Side-chain swaps in a minibinder against lasso peptide biosynthesis B2 protein

The binder covers a surface of helices, strands and connecting loops on lasso peptide biosynthesis B2 protein from the Terrabacteria group. The target sequence may represent a single domain.

Target: MGQLERLRLAVEILAAYGQARRALRNTPIAPVIARLRSRSSPAMPPSPGSLEEARRLSHAVARLLRYVPGDTRCLARSLVLTRLLASRGIEAKLVIGARTTPEFLAHAWVEHAGDPVLDPGDGSFGRLVEL

Starting binder, 86 residues: MKSYEKFLEFLRKEKEEVENKEEKESVDLFLTMFDRFVEKFEEDGDDDEEILEKLFPALLYVFSDFDDGADGKFYKKLFKKFKKEQ

A model of the two together, with the target as the first chain:
């Protein structure tokens, strides 16, 4: 990926983060996700290629958002990735899960066609909702 | 009645009574998440009071990525109301 393409992606990631942050100020998460999915590209059938692209984008989002506020950043990364995948016609679900062992934790991640795109941790999280 | 069941009943009542559309959606999401967690937790056999006291902060922790977010603020108000009514 060339330098211009990396810069364009970084701007896109930061714009999506700003969009999500501004919207969540006064709007619940479910309508915000719907807004992040607006202006999407036509949906593509899932394929090994679309999964690979989703994971590439997830990596970029995770790297860039390392420095934004938040305790876990998992929700921030999931929302930004949701916008990026929608713009490329890549179907995605935002999942919130929880676990009790070794401690009570909750986590947010993204799936494409049932496959994790953003790391769900050690895989121990039980699903609570799919958005 | 178990304390988490009282909380679920409280959430169901709040969902019906809250008139603000955004707040209804927030309550509905929280009710869904809490109900699903209780289903999973009962399979693990953990302490009833521990579920309520630990689950609520765990869910809020996810929303802490957006410290000025509407869901987190509303959930805190809702939990305070529940505790006050107990």
């Amino acid at each position: 990926m060339g330098q211009l393409e990396r810069l364009r992606l970084a701007v896109e990631i930061l714009a999506a983060y700003g969009q999500a942050r501004r919207a969540l100020r006064n709007t619940p998460i479910a309508p915000v996700i719907a807004r992040l999915r607006s202006r999407s590209s036509p949906a593509m059938p899932p394929s090994p290629g679309s999964l690979e692209e989703a994971r590439r984008l997830s990596h970029a989002v995770a790297r860039l958002l390392r420095y934004v506020p938040g305790d876990t950043r998992c929700l921030a990364r999931s929302l930004v990735l949701t916008r990026l995948l929608a713009s490329r016609g890549i179907e995605a679900k935002l999942v919130i899960g929880a676990r009790t062992t070794p401690e009570f934790l909750a986590h947010a991640w993204v799936e494409h066609a049932g496959d994790p795109v953003l790391d769900p941790g050690d895989g121990s999280f039980g699903r609570l909702v799919e958005l | 009645m178990k304390s988490y069941e009282k909380f679920l009943e409280f959430l169901r009542k709040e969902k019906e009574e809250v008139e603000n559309k955004e707040e209804k959606e927030s309550v509905d999401l929280f009710l869904t998440m809490f109900d699903r967690f209780v289903e999973k937790f009962e399979e693990d056999g953990d302490d009833d009071e521990e579920i309520l006291e630990k689950l609520f902060p765990a869910l809020l922790y996810v929303f802490s990525d957006f410290d000025d977010g509407a869901d987190g603020k509303f959930y805190k108000k809702l939990f305070k109301k529940f505790k006050k009514e107990q």

All structures and effects on binding reported here come from computation, not experiment. Every swap is in the binder, and each mutant is built on and compared with the baseline, the best design up to that point.

1. Arginine 36 to tryptophan, in helix 2, is paired with valine 62 to alanine, in helix 3. Arg36 rests on target Leu128, and Val62 on target Leu75, Ala106 and His107. When these swaps are introduced, the predicted complex is far weaker. The binder cannot be placed reliably, so neither added bulk at 36 nor lost bulk at 62 can be singled out.

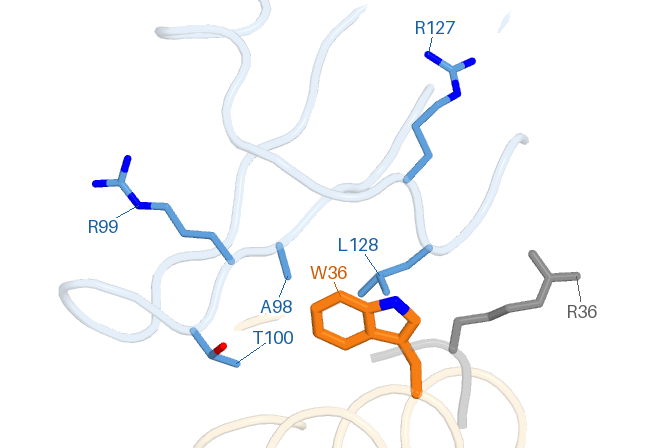
Arginine 36 to tryptophan near target Arg127 and Leu128, with the old side chain gray, the new one orange and target residues blue. Here and below, any dashes link polar atoms that lie close in one sampled model; the text goes by what most predictions agree on, which may be fewer bonds.

2. Glycine 45 to leucine alters a loop position with no lasting target contact. The predicted effect on binding is favorable, and the mutant becomes the baseline. Leu45 lies against target Thr100 and Phe104, probably covering nonpolar surface that glycine cannot reach. Binder Lys40 also gains target Gly126 and Arg127, while binder Ser64 loses its hydrogen bond to target Asp71.

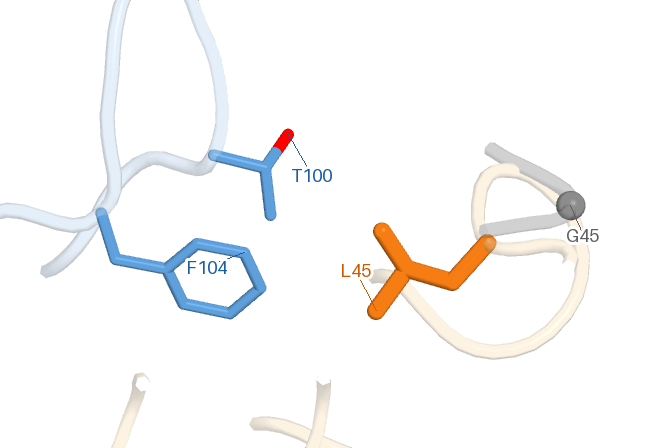
Glycine 45 to leucine beside target Thr100 and Phe104.

3. Methionine 33 to leucine (helix 2) accompanies aspartate 65 to isoleucine (helix 3). Met33 contacts target Ile96, Leu128 and Val129; Asp65 hydrogen-bonds to target Thr72 and the backbone from Arg73 to Ala76. The modelled interaction loses strength against the baseline. Leu33 retains methionine's partners, whereas Ile65 touches target Asp71, Leu75 and Ala76 without hydrogen bonding. The missing bonds are a likely cause, although Leu33 may contribute.

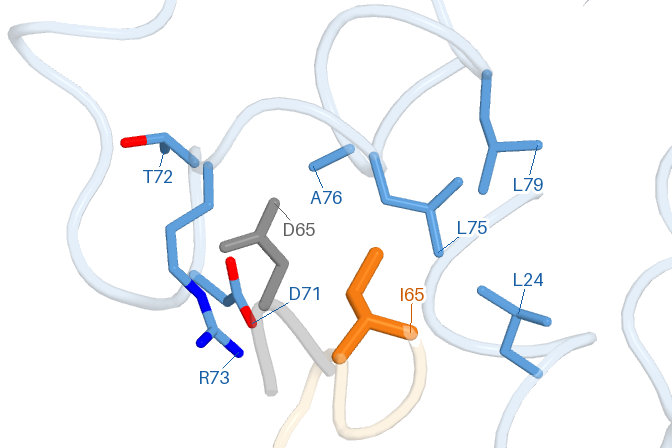
Aspartate 65 to isoleucine with target Asp71, Thr72, Arg73, Leu75 and Ala76.

4. Aspartate 71 to glutamate lengthens a helix 4 residue that touches target Pro28 and Ile29 and hydrogen-bonds to the latter's backbone. Relative to the baseline, the swap seems to leave predicted complex formation unaffected, and it is not kept. Glu71 makes the same contacts, suggesting that the site accommodates either length of acid.

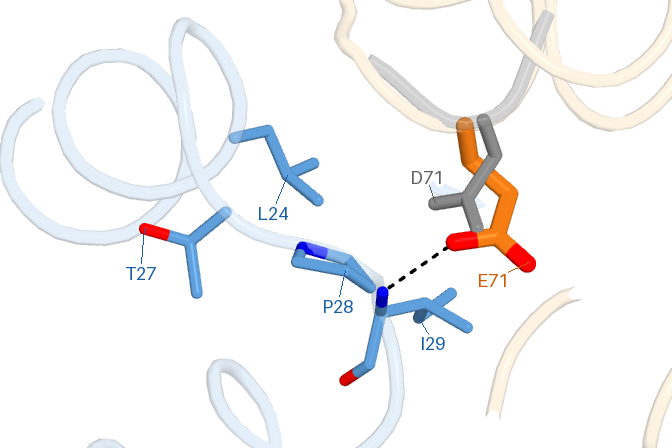
Aspartate 71 to glutamate beside target Pro28 and Ile29.

5. Lysine 54 to arginine joins valine 62 to alanine, both in helix 3. Lys54 leans on target Phe104, and Val62 on target Leu75, Ala106 and His107. With both introduced, the computed complex is weaker. Arg54 still reaches Phe104, but Ala62 only grazes target Leu75, Ile96 and Ala106. An underfilled hydrophobic site would explain both Ala62 mutants, though neither isolates that swap.

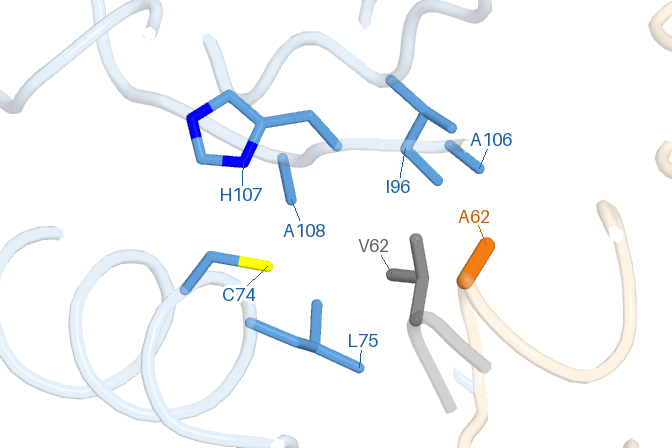
Valine 62 to alanine among target Leu75, Ile96, Ala106 and His107.

6. Valine 62 to isoleucine enlarges the side chain facing target Leu75, Ala106 and His107. Essentially no effect on binding is predicted, and valine stays. Ile62 keeps those partners and adds target Cys74, while binder Phe66 loses target Tyr17. The site appears to have room for an extra carbon without rewarding it.

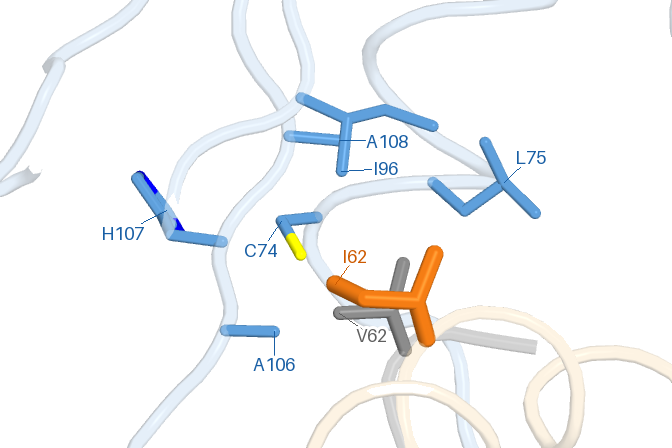
Valine 62 to isoleucine among target Cys74, Leu75, Ala106 and His107.

7. Helix 3 receives lysine 54 to methionine, alanine 58 to valine and aspartate 65 to tyrosine. Lys54 touches target Phe104, Ala58 touches target Phe104 and Leu105, and Asp65 bonds along target Thr72 to Ala76. The predicted interaction loses much of its strength against the baseline. Met54 and Val58 stay on Phe104, with Val58 trading Leu105 for Ala106. Tyr65 bonds to the target backbone at Thr72 and Ala76 but not between them, and binder Val62 slips off target Leu75 and His107. A bulky ring probably substitutes poorly for a carboxylate, although the other swaps may share responsibility.

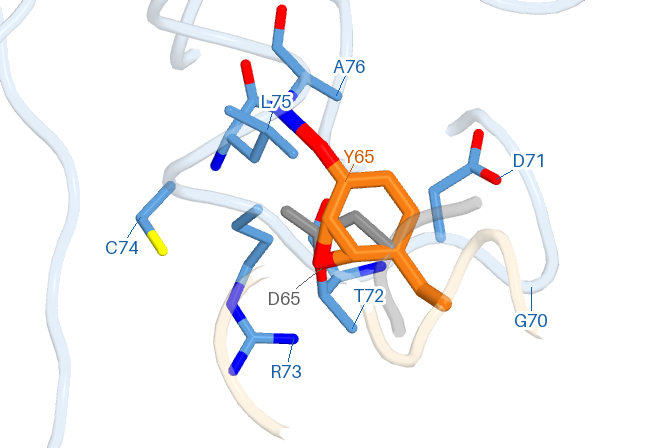
Aspartate 65 to tyrosine along target Asp71 to Ala76.

8. Leucine 59 to lysine changes a helix 3 residue that only brushes target Ala106 and Leu128. Relative to the baseline, it is predicted to disfavor complex formation. Lys59 has just faint contact with target Phe104, Leu105 and Ala106, while binder Ala58 loses target Leu105 and binder Val62 loses target His107. A charge in these largely nonpolar surroundings may unsettle neighboring packing.

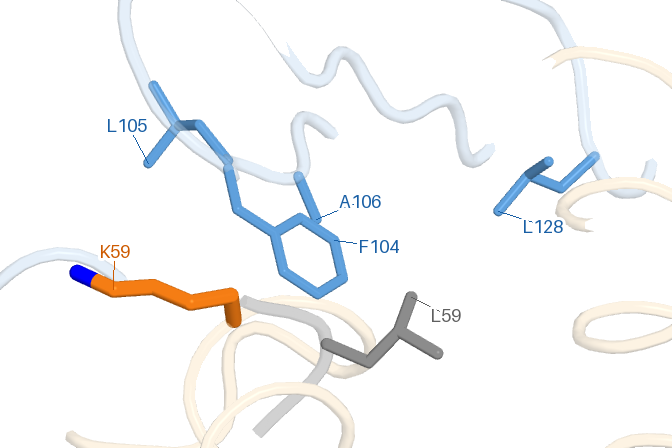
Leucine 59 to lysine near target Phe104, Leu105, Ala106 and Leu128.

9. Glutamate 50 to leucine, aspartate 65 to lysine and glycine 69 to valine are combined. Glu50, in helix 3, touches target Phe104; Asp65 bonds along target Thr72 to Ala76; and Gly69, in a loop, skims target Leu24 and Arg25. When these are introduced, the modelled complex is far weaker. Leu50 has no lasting contact, Val69 meets target Leu24, and Lys65 touches only target Asp71. Lysine cannot accept hydrogen bonds from backbone amides, which plausibly explains part of this combined result.

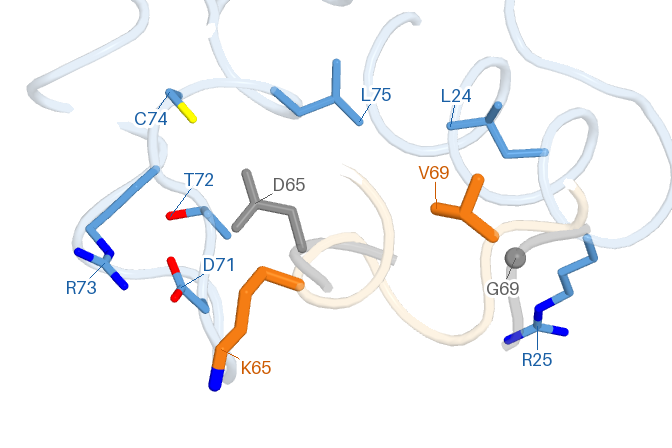
Aspartate 65 to lysine and glycine 69 to valine, with target Leu24, Arg25 and Asp71 to Leu75.

10. Methionine 33 to proline replaces the helix 2 side chain lying on target Ile96, Leu128 and Val129. The predicted effect is strongly unfavorable. Pro33 retains only Leu128, and binder Lys40 and Phe41 also lose target contacts. Proline is short and lacks the amide hydrogen a helix needs, so it probably both vacates the patch and distorts helix 2.

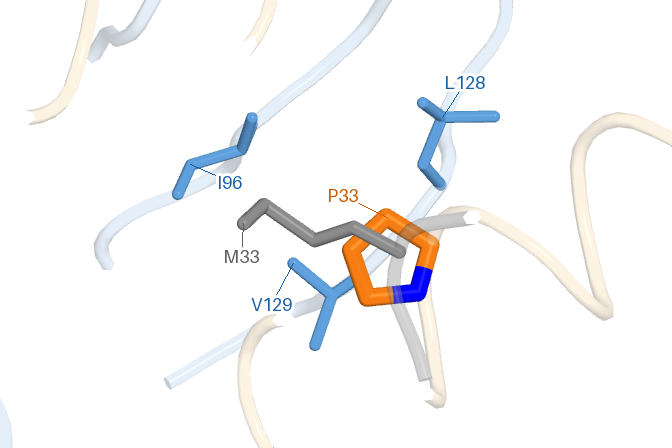
Methionine 33 to proline facing target Ile96, Leu128 and Val129.

11. Glutamate 22 to asparagine and phenylalanine 41 to tyrosine, in helix 2, accompany tyrosine 61 to asparagine, in helix 3. Glu22 touches target Pro28, Phe41 target Ala98 and Thr100, and Tyr61 target Asp71 and Thr72. The computed interaction gains strength over the baseline, and all three swaps are carried forward. Asn22 hydrogen-bonds to the backbone of target Asn26, and Tyr41 to that of target Ala98 and Gly126, while Asn61 makes no steady contact. The new bonds may supply the gain, but no swap is tested alone.

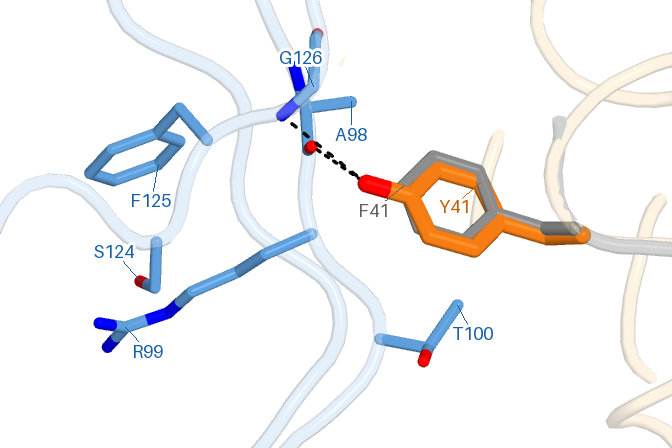
Phenylalanine 41 to tyrosine with target Ala98, Arg99, Thr100 and Gly126.

12. Glutamate 17 to lysine is paired with glycine 69 to asparagine. Glu17, in helix 1, has no steady target contact, and Gly69 skims target Leu24. Relative to the baseline, the pair seems to leave modelled complex formation unaffected and is set aside. Lys17 likewise lacks a partner, and Asn69 settles against Leu24. Both positions are probably peripheral.

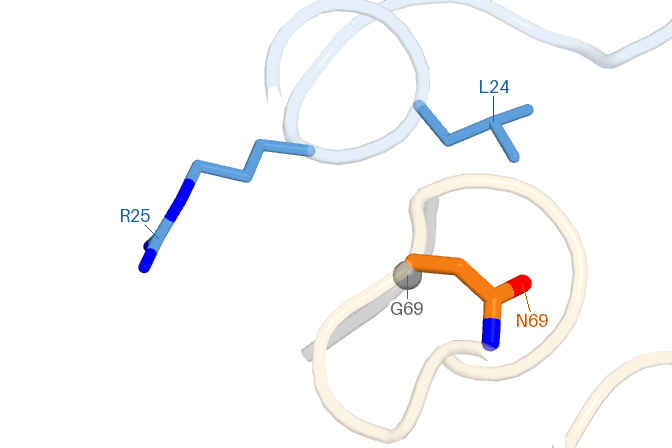
Glycine 69 to asparagine beside target Leu24 and Arg25.

13. Phenylalanine 37 to alanine comes with glycine 69 to serine. Phe37, in helix 2, contacts target Ala98, Thr100, Phe104 and Leu128; Gly69 skims target Leu24. When both are introduced, the predicted complex is tighter, and this mutant becomes the baseline. Ala37 keeps only Leu128 and Ser69 still just grazes Leu24, but binder Tyr41 gains packing on target Ala98 and Arg99, and binder Thr32 on target Val129. Removing the ring may let helix 2 seat better, though a contribution from serine cannot be excluded.

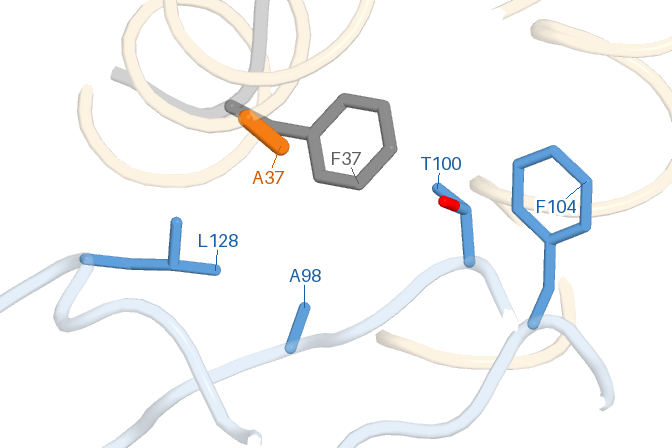
Phenylalanine 37 to alanine facing target Ala98, Thr100, Phe104 and Leu128.

14. Serine 26 to aspartate joins methionine 33 to leucine in helix 2. Ser26 lightly meets target Pro28, and Met33 lies on target Ile96, Leu128 and Val129. The computed effect is unfavorable. Asp26 rests on Pro28, while Leu33 no longer reaches Ile96. Branched leucine may fit less well than flexible methionine, but it keeps Ile96 in mutant 3 and is never tested alone, so the cause remains uncertain.

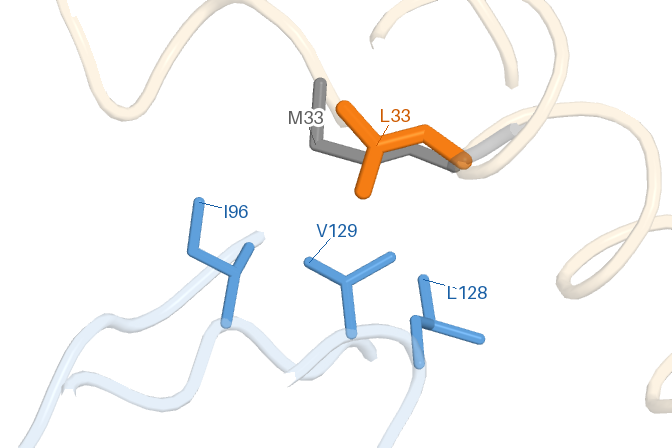
Methionine 33 to leucine facing target Ile96, Leu128 and Val129.

15. Leucine 45 to glycine is combined with aspartate 71 to lysine. Leu45 covers target Phe104; binder Asp71 touches target Pro28 and bonds to the backbone of target Ile29. The predicted interaction loses considerable strength against the baseline. Gly45 has no stable contact, and Lys71 bonds to the backbone of target Thr27 instead. Binder Tyr41 and Ala70 also lose hydrogen bonds to target Gly126 and Leu24, respectively. Undoing the swap of mutant 2 probably accounts for some of the loss, and the charge reversal may add to it.

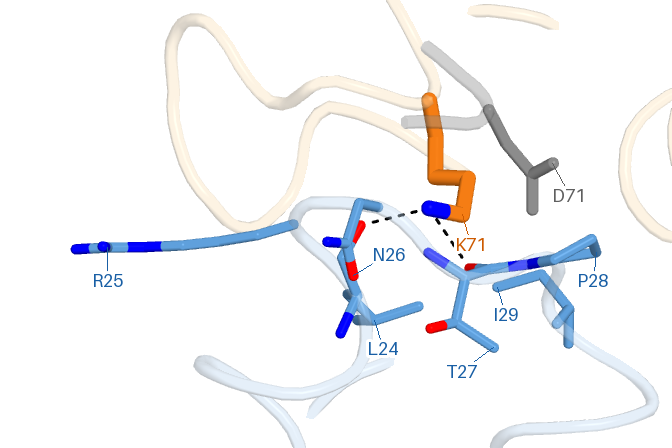
Aspartate 71 to lysine beside target Thr27, Pro28 and Ile29.

16. Leucine 55 to phenylalanine accompanies aspartate 71 to isoleucine. Leu55, in helix 3, touches target Phe104, and binder Asp71 meets target Pro28 and the Ile29 backbone. Relative to the baseline, the pair is expected to disfavor complex formation. Phe55 extends to target Ala98 and Thr100, while Ile71 touches target Ile29 without a hydrogen bond. Losing that bond fits the results with glutamate and lysine, but crowding by the new ring is also possible.

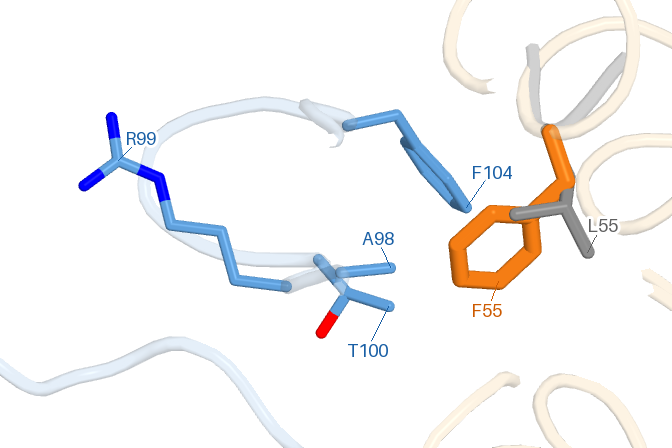
Leucine 55 to phenylalanine with target Ala98, Thr100 and Phe104.

17. Arginine 36 to asparagine shortens a residue that now both rests on target Leu128 and hydrogen-bonds to its backbone. When it is introduced, the modelled complex is essentially no different, and arginine stays. Asn36 preserves both interactions, suggesting that neither arginine's length nor its charge is required.

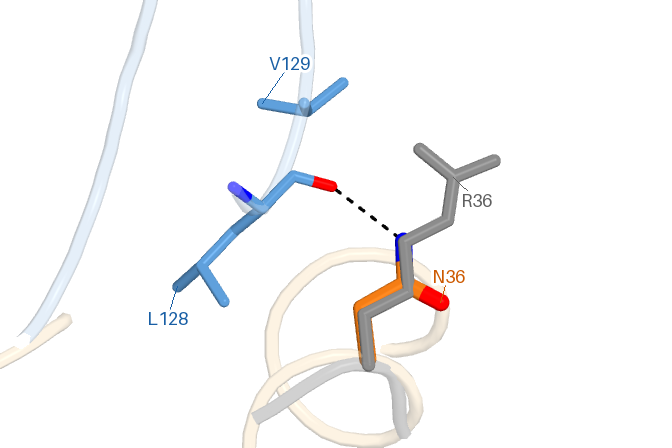
Arginine 36 to asparagine beside target Leu128 and Val129.

18. Aspartate 65 to glutamate extends the acid that bonds to target Thr72 and the backbone from Thr72 to Ala76. No appreciable effect on binding is predicted, and aspartate stays. Glu65 gives up Thr72 but keeps the backbone bonds from Arg73 to Ala76. This stretch leads into a target helix, whose first amides lack partners within the helix, which probably explains why either acid suits it and the other residues tried appear not to.

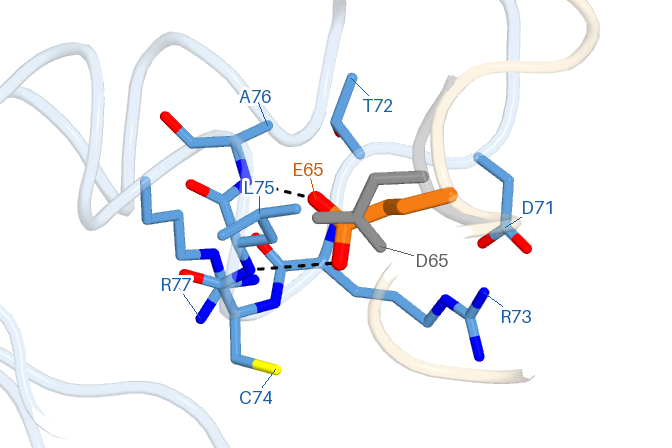
Aspartate 65 to glutamate along target Thr72 to Ala76.

The best design overall is mutant 13, predicted to bind far better than the starting binder. It carries glutamate 22 to asparagine, phenylalanine 37 to alanine, phenylalanine 41 to tyrosine, glycine 45 to leucine, tyrosine 61 to asparagine and glycine 69 to serine, and its interface is modelled with confidence.

Final binder: MKSYEKFLEFLRKEKEEVENKNEKESVDLFLTMFDRAVEKYEEDLDDDEEILEKLFPALLNVFSDFDDSADGKFYKKLFKKFKKEQ

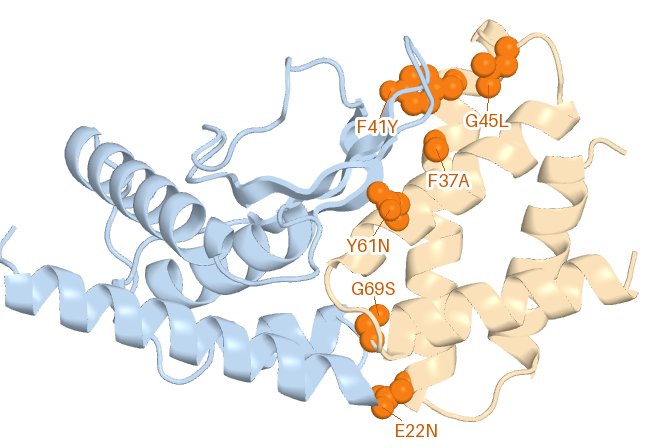
The whole final complex, with the target pale blue, the binder pale orange and side chains that differ from the start as orange spheres.

The predictions favor acids where the target offers backbone amides: aspartate or glutamate at binder position 65, facing target Arg73 to Ala76, and at binder position 71, facing target Ile29. They favor nonpolar side chains along the target's strands and adjoining loop: methionine at 33 against Ile96, Leu128 and Val129, valine or isoleucine at 62 between Leu75 and Ala106, and leucine at 45 on Phe104. Leucine 45 is the only gain traced to a single swap.

Tyrosine at binder position 41, bonding to target Ala98 and Gly126, is favored alongside alanine at 37 and asparagine at 22, although each comes with other swaps. Arginine or asparagine serves at 36. Binder Phe66, set among target Tyr17, Arg21, Leu24, Leu75, Ala76 and Leu79, and binder Asp68, salt-bridged to target Arg25, also carry the modelled interface but are never varied.

In the binder, the predictions argue most directly against proline at 33 and lysine at 59. From combined swaps, they also argue against nonacidic residues at 65 or 71, alanine at 62 and, more tentatively, leucine at 33.